# Shaping a minibinder against a NifU N-terminal domain

This site asks a binder to cover hydrophobic side chains while also satisfying nearby positive charges and polar backbone groups. The surface, formed from helices, loops and strands, belongs to a Pseudomonadota NIF system FeS cluster assembly NifU N-terminal domain-containing protein. All structures and changes in binding described here were computed, and none was measured.

Target sequence: MIDQLYQKAILKHAAAAIGHGAVDPADRHLTVHNPLCGDRITVSLTLEGEKISSFAHKTKACVLCQASASILAESIVNETHESLEIVYQNLKSGLSDKQLTEWPEDKWRALHIFQPVSDHKNRFTCVTLPFEATLKALNGDKS

Starting binder, 80 residues: LREIESDEDLEEFVREHRGYDFLHEMYRRYRRYRARGRLTERDYDDLLDIAVEELDKTAGHRGERIAAEMVVYFNRVANQ

Predicted starting complex, target first:
Amino acid sequence: MIDQLYQKAILKHAAAAIGHGAVDPADRHLTVHNPLCGDRITVSLTLEGEKISSFAHKTKACVLCQASASILAESIVNETHESLEIVYQNLKSGLSDKQLTEWPEDKWRALHIFQPVSDHKNRFTCVTLPFEATLKALNGDKS
Amino acid sequence: LREIESDEDLEEFVREHRGYDFLHEMYRRYRRYRARGRLTERDYDDLLDIAVEELDKTAGHRGERIAAEMVVYFNRVANQ
Repeated sequence: MIDQLYQKAILKHAAAAIGHGAVDPADRHLTVHNPLCGDRITVSLTLEGEKISSFAHKTKACVLCQASASILAESIVNETHESLEIVYQNLKSGLSDKQLTEWPEDKWRALHIFQPVSDHKNRFTCVTLPFEATLKALNGDKS
Repeated sequence: LREIESDEDLEEFVREHRGYDFLHEMYRRYRRYRARGRLTERDYDDLLDIAVEELDKTAGHRGERIAAEMVVYFNRVANQ
């Protein structure tokens, strides 16, 4: 039970599907594939100065990726490329160190729901993919 | 675009994926709740419990994508 990967909180976030859709016109747009599992996510966003002003995603992906994308979409507005990179690095290290319960900002605390994933290294990319796609899009990568 | 935007779409979706046993239990329970009218927050919560239990039995990326489509739709119906 405690070691179960699938938790109600993960399904709730996936089902909420916050930000599902597209921003048009977008300042950044990118589709990324995870070749290991076949997950696909398209991100689109606008910028006002250095800050992300709107964000949308379309996923054909596992529940972990969908939950991650929903949490990202819920909280990403007003982040910058630099601040989002910090969130991403904290997520990666939290998964690797099995410590996803400490977050400096309240809005990212929802990411603690992925604590069970820490025992499943092959699924880390499922959780991180939406962040990776967005950072690549901010970096200027194009589909 | 979501694959499921109506009860008719849901029925077709379940038929197309009938090899996934967990879909039948989720669908049967959804239909029972839906027959009573609105899908309440408690009904939706119960459907999520079923999804968790069923995914533990047959985990896999394709099964997860399929379950996600159903629970997204259930969430939309519950918030109507």

The binder initially met the target mainly through helix 3, which faced target Y6, K8, L11 and K12, and helix 4, which faced target A15, K60 to V63, and R123. Each trial mutated the current lead, beginning with this design. Residues belong to the binder unless labelled as the target's.

## Trial 1

The mutations were V52->L, D56->S, V71->L and V72->T. V52 had touched target Y6, K8 and L11, D56 target Q4, and the other valines target A15. The modelled interaction was essentially unchanged, so the starting design stayed. L52 added target Q7 and L71 switched to target L11, while S56 and T72 made only faint contact. Gains and losses may have cancelled.

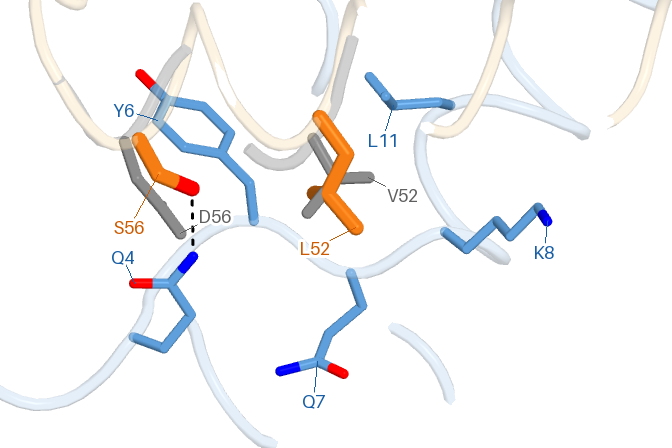
V52->L and D56->S near target Q4, Y6, K8 and L11, with old side chains gray, new ones orange and target residues blue. Throughout, dashed lines are the polar contacts of just the one model drawn; the text follows the consensus of the predictions, so the two can differ.

## Trial 2

This trial combined D21->G, D56->N, A59->G and A68->V. D21 lay off the interface, D56 touched target Q4, A59 touched target Y6, and A68 grazed target V63 and Q66. The design ranked higher and became the current lead. N56 hydrogen-bonded to the backbone of target Y6, and V68 settled against target V63 and Q66, although G59 only brushed target Y6. The amide's hydrogen bond and valine's extra bulk are both plausible contributors.

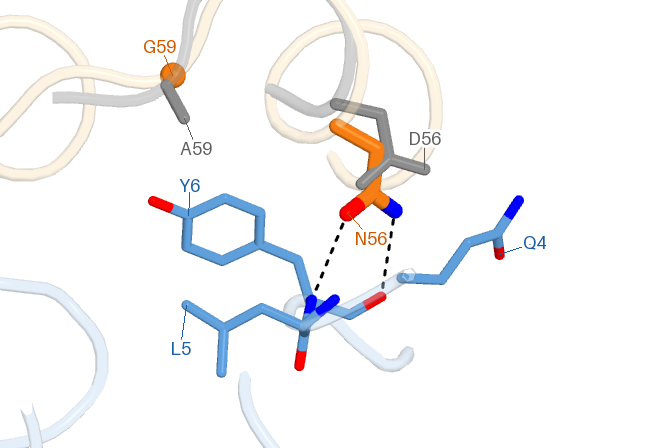
D56->N and A59->G beside target Q4, L5 and Y6.

## Trial 3

H61->Y and E64->R altered helix 4. H61 had rested against target C37 and C62. E64 had hydrogen-bonded to target Y6 and the target V63 backbone, and formed a salt bridge with target R123. The modelled interaction got much weaker. The binder shifted, Y61 had no stable partner, and R64 retained only contact with target Y6. Reversing the charge near target R123 probably contributed.

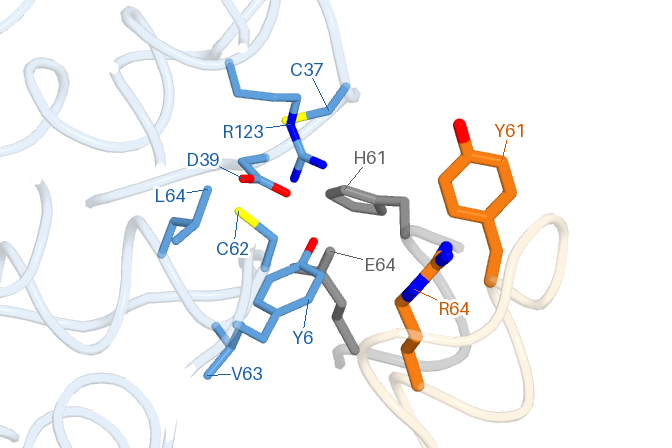
E64->R and H61->Y with target Y6, C37, C62, V63 and R123.

## Trial 4

L48->W, E64->Y, R65->Y and N75->I came together. L48 had touched target K8 and K12, E64 its polar partners, R65 target A61, and N75 target A15. The set was computed to be highly unfavorable. The binder adopted a different pose, with both tyrosines against target Y6, and W48 and I75 reaching target L11. Added bulk and the missing carboxylate may have disfavored the original arrangement.

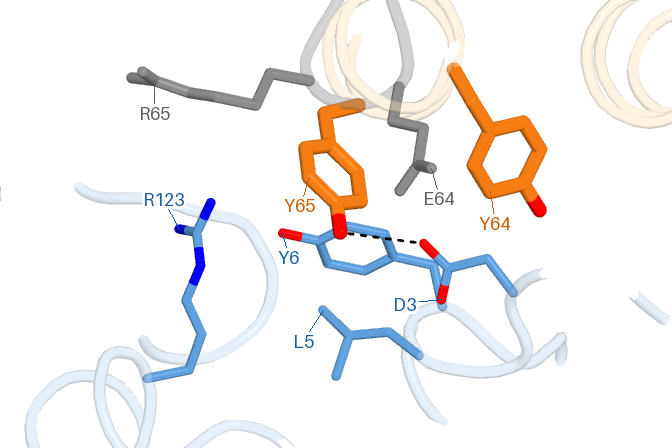
E64->Y and R65->Y near target Y6 and R123, with the old binder laid onto the new pose.

## Trial 5

A51->G changed a residue that skimmed target L11, and E64->I replaced the partner of target Y6, V63 and R123. The pair underperformed badly in silico. I64 touched only target V63, and H61 lost the target cysteines. Isoleucine cannot reproduce glutamate's polar bonds, and glycine may also have loosened helix 3.

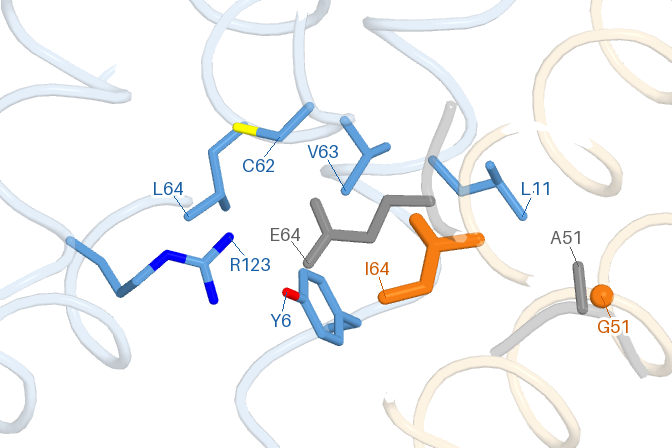
E64->I and A51->G with target Y6, L11, V63 and R123.

## Trial 6

The mutations were Y44->F, D49->A, G59->F and R65->Y. Y44 and G59 had lightly touched target A15 and Y6, respectively, D49 had paired with target K8, and R65 had met target A61. The design ranked about level with the current lead, which was kept. F44 lay against target A15, F59 against target Y6 and R123, and Y65 against target K60. These aromatic contacts perhaps offset the salt bridge that A49 gave up.

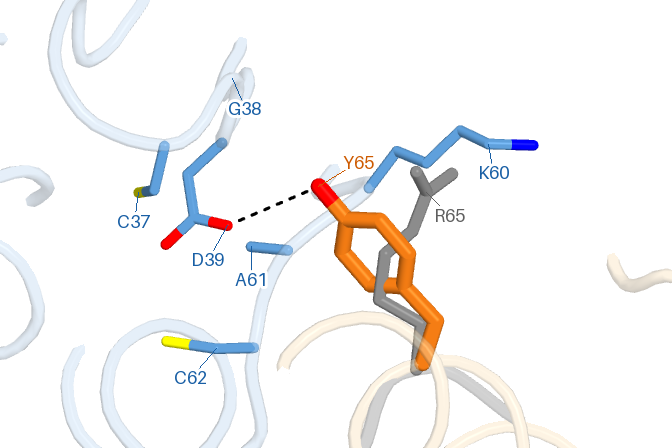
R65->Y near target K60, A61 and C62.

## Trial 7

A51->F and L55->W enlarged helix 3, where A51 had grazed target L11 and L55 had covered target Y6 and L11. The modelled interaction got weaker. F51 engaged target L11, and W55 reached target Q7, I10, V63 and L64, but H61 lost the target cysteines. The large rings may have displaced useful neighboring contacts.

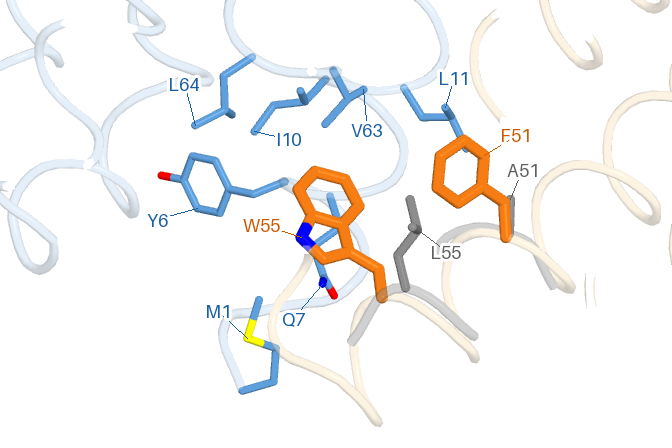
L55->W and A51->F among target Y6, I10, L11, V63 and L64.

## Trial 8

D45->I replaced a salt-bridge partner of target K8, and L55->M replaced the leucine against target Y6 and L11. Together they were expected to hurt considerably. I45 still touched target K8, while M55 kept leucine's partners and added target V63. The lost charge pair is a possible cause, though the contacts hardly explain so large a drop.

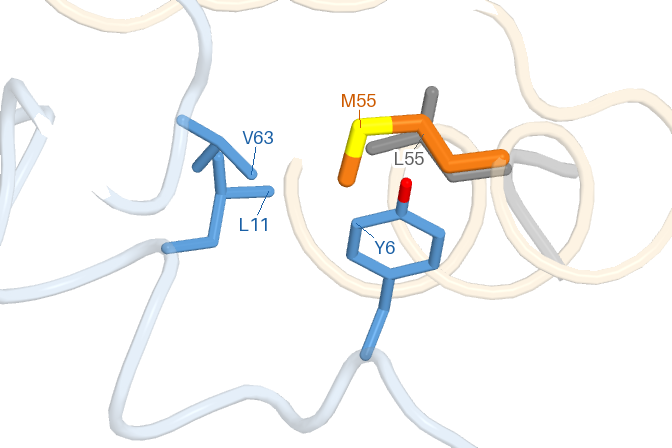
L55->M beside target Y6, L11 and V63.

## Trial 9

This trial made L1->M, D49->T, L55->P and V71->I. L1 had no lasting target contact, D49 paired with target K8, L55 touched target Y6 and L11, and V71 touched target A15. The design ranked far lower. M1 grazed target K60, T49 hydrogen-bonded to target K8, and I71 kept target A15. P55, however, lost contact, and neighboring N56 lost its bond to the target backbone. Proline probably distorted helix 3.

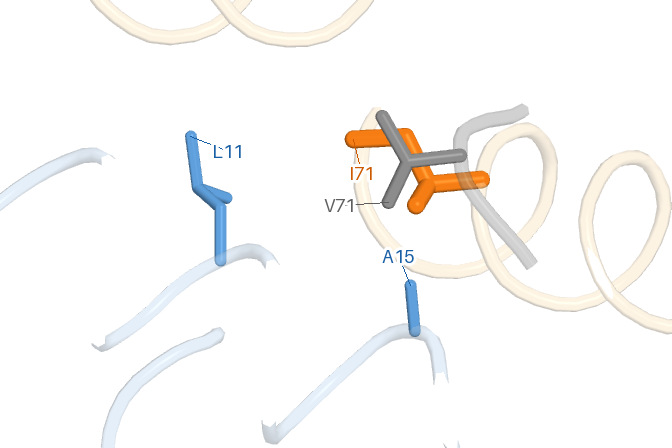
V71->I near target L11 and A15.

## Trial 10

A51->V, N56->W, V71->T and V72->D were combined. A51 had skimmed target L11, N56 had bonded to the target Y6 backbone, and both valines had touched target A15. In silico, the design underperformed by a wide margin. The binder shifted, W56 bonded to target Q7 instead, and V51 and T71 met target L11 as V52 and L55 left it. D72 made little contact, perhaps because a carboxylate suits the methyl group of target A15 poorly.

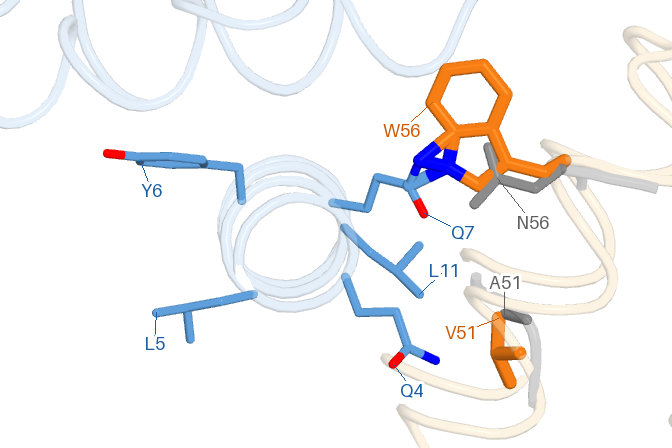
N56->W and A51->V with target Q4, Y6, Q7 and L11.

## Trial 11

The mutations were E3->Y, A51->Q, N56->F and V68->Q. E3 had no regular partner, A51 brushed target L11, N56 held the target Y6 backbone, and V68 touched target V63 and Q66. The combination was computed to be strongly unfavorable. No reliable pose emerged, so new contacts could not explain the result. Both positions credited as possible contributors in trial 2 had changed chemistry.

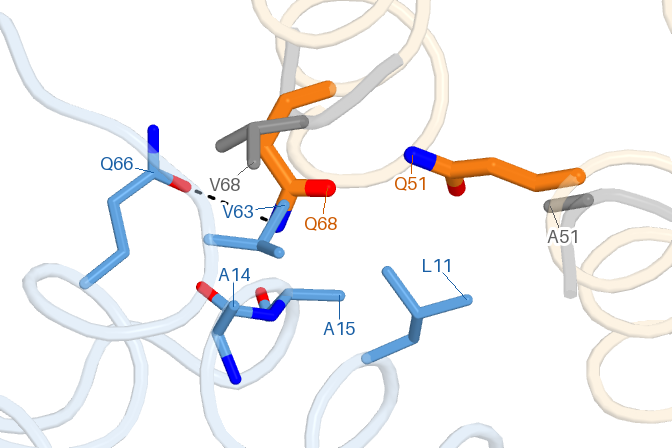
V68->Q and A51->Q near target L11, V63 and Q66.

## Trial 12

E64->L and R65->M substituted nonpolar side chains for the partner of target Y6, V63 and R123 and for the arginine against target A61. The modelled interaction weakened sharply. L64 still touched target Y6 and V63, while M65 scarcely reached target A61. Hydrophobic contact apparently could not replace glutamate's hydrogen bonds and salt bridge.

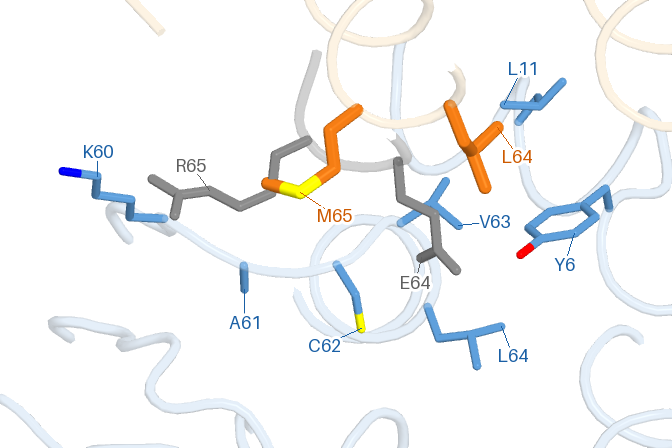
E64->L and R65->M with target Y6, A61 and V63.

## Trial 13

H61->Y and V71->A changed residues that had touched target C37 and C62, and target A15, respectively. The pair outperformed the current lead in silico and replaced it. Y61 lay against target A61 and C62 and hydrogen-bonded to the target K60 backbone. A71 met target L11, as did L48, and D45 regained a salt bridge with target K12. Either mutation could have helped. Since Y61 also appeared in trial 3, that earlier loss more likely stemmed from E64->R.

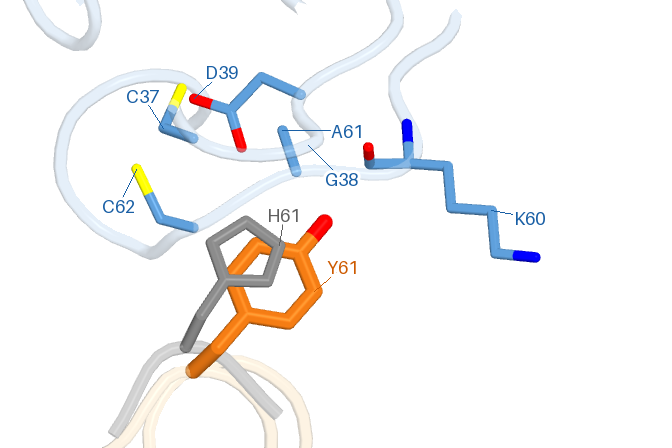
H61->Y beside target C37, K60, A61 and C62.

## Trial 14

R2->Y, A51->F, V52->D and N75->W were applied together. R2 had touched target H20, and V52 target Q7, K8 and L11. A51 had grazed target L11, and N75 target A15 and A16. The design ranked much lower. Y2 hydrogen-bonded to target H20, and F51 and W75 made firmer contact with their predecessors' partners, but D52 hardly engaged the target. Placing a charge beside target L11 may have outweighed those gains.

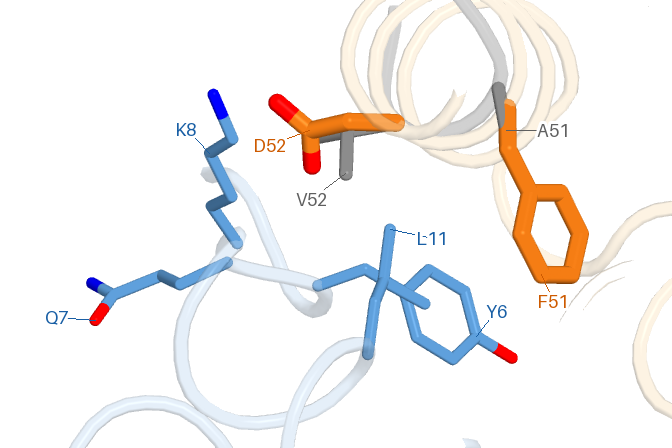
V52->D and A51->F with target Q7, K8 and L11.

## Trial 15

The mutations were R2->Y, L48->V, E64->K and R65->T. R2 had touched target H20, L48 target K8, L11 and K12, E64 its polar partners, and R65 target K60 and A61. A large weakening of the interaction was predicted. Y2 and V48 kept the same partners, whereas K64 and T65 lost contact. Losing glutamate's network again seems the likeliest cause.

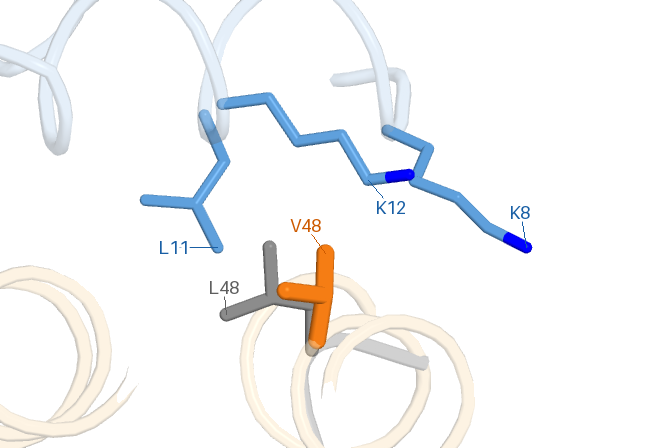
L48->V against target K8, L11 and K12.

## Trial 16

This trial combined N56->R, Y61->A, V68->N and V72->S. N56 had bonded to the backbone of target L5 and Y6, and Y61 to that of target K60. V68 had touched target A14, V63 and Q66, and V72 target A15. The set was expected to hurt greatly. R56 bonded to target D3, Y6 and Q7, and N68 to target Q66, but A61 lost contact and S72 only brushed target A15. The new polar bonds probably could not repay the lost packing along helix 4.

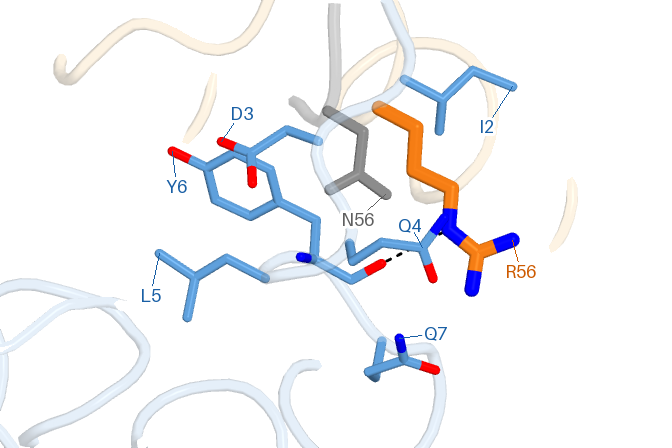
N56->R near target D3, Y6 and Q7.

## What the predictions favor

The best design came from trial 13 and carried D21->G, D56->N, A59->G, A68->V, H61->Y and V71->A. It ranked far above the start, with a confidently predicted interface.

Final binder: LREIESDEDLEEFVREHRGYGFLHEMYRRYRRYRARGRLTERDYDDLLDIAVEELNKTGGYRGERIAVEMAVYFNRVANQ

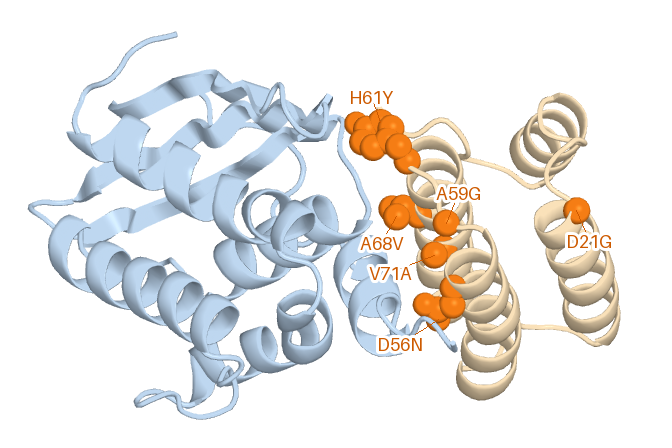
The whole final complex, with the target pale blue, the binder pale orange and side chains that differ from the start as orange spheres.

The predictions most consistently favor glutamate at binder position 64, linking target Y6, V63 and R123. Every design replacing it ranked far lower, though each carried other mutations too. They also favor asparagine at 56 and tyrosine at 61 for hydrogen bonds to the target backbone, and acidic residues at 45 and 49 facing the target lysines, although one design lost D49 without a net penalty.

Moderately sized nonpolar residues appear to suit the rest: L48, V52 and A71 around target L11, L55 against target Y6, V68 against target V63, and V72 against target A15. The predictions argue against proline within helix 3, large aromatics at 51, 55 or 56, and acidic residues at 52 or 72, though these too were tested only in combination.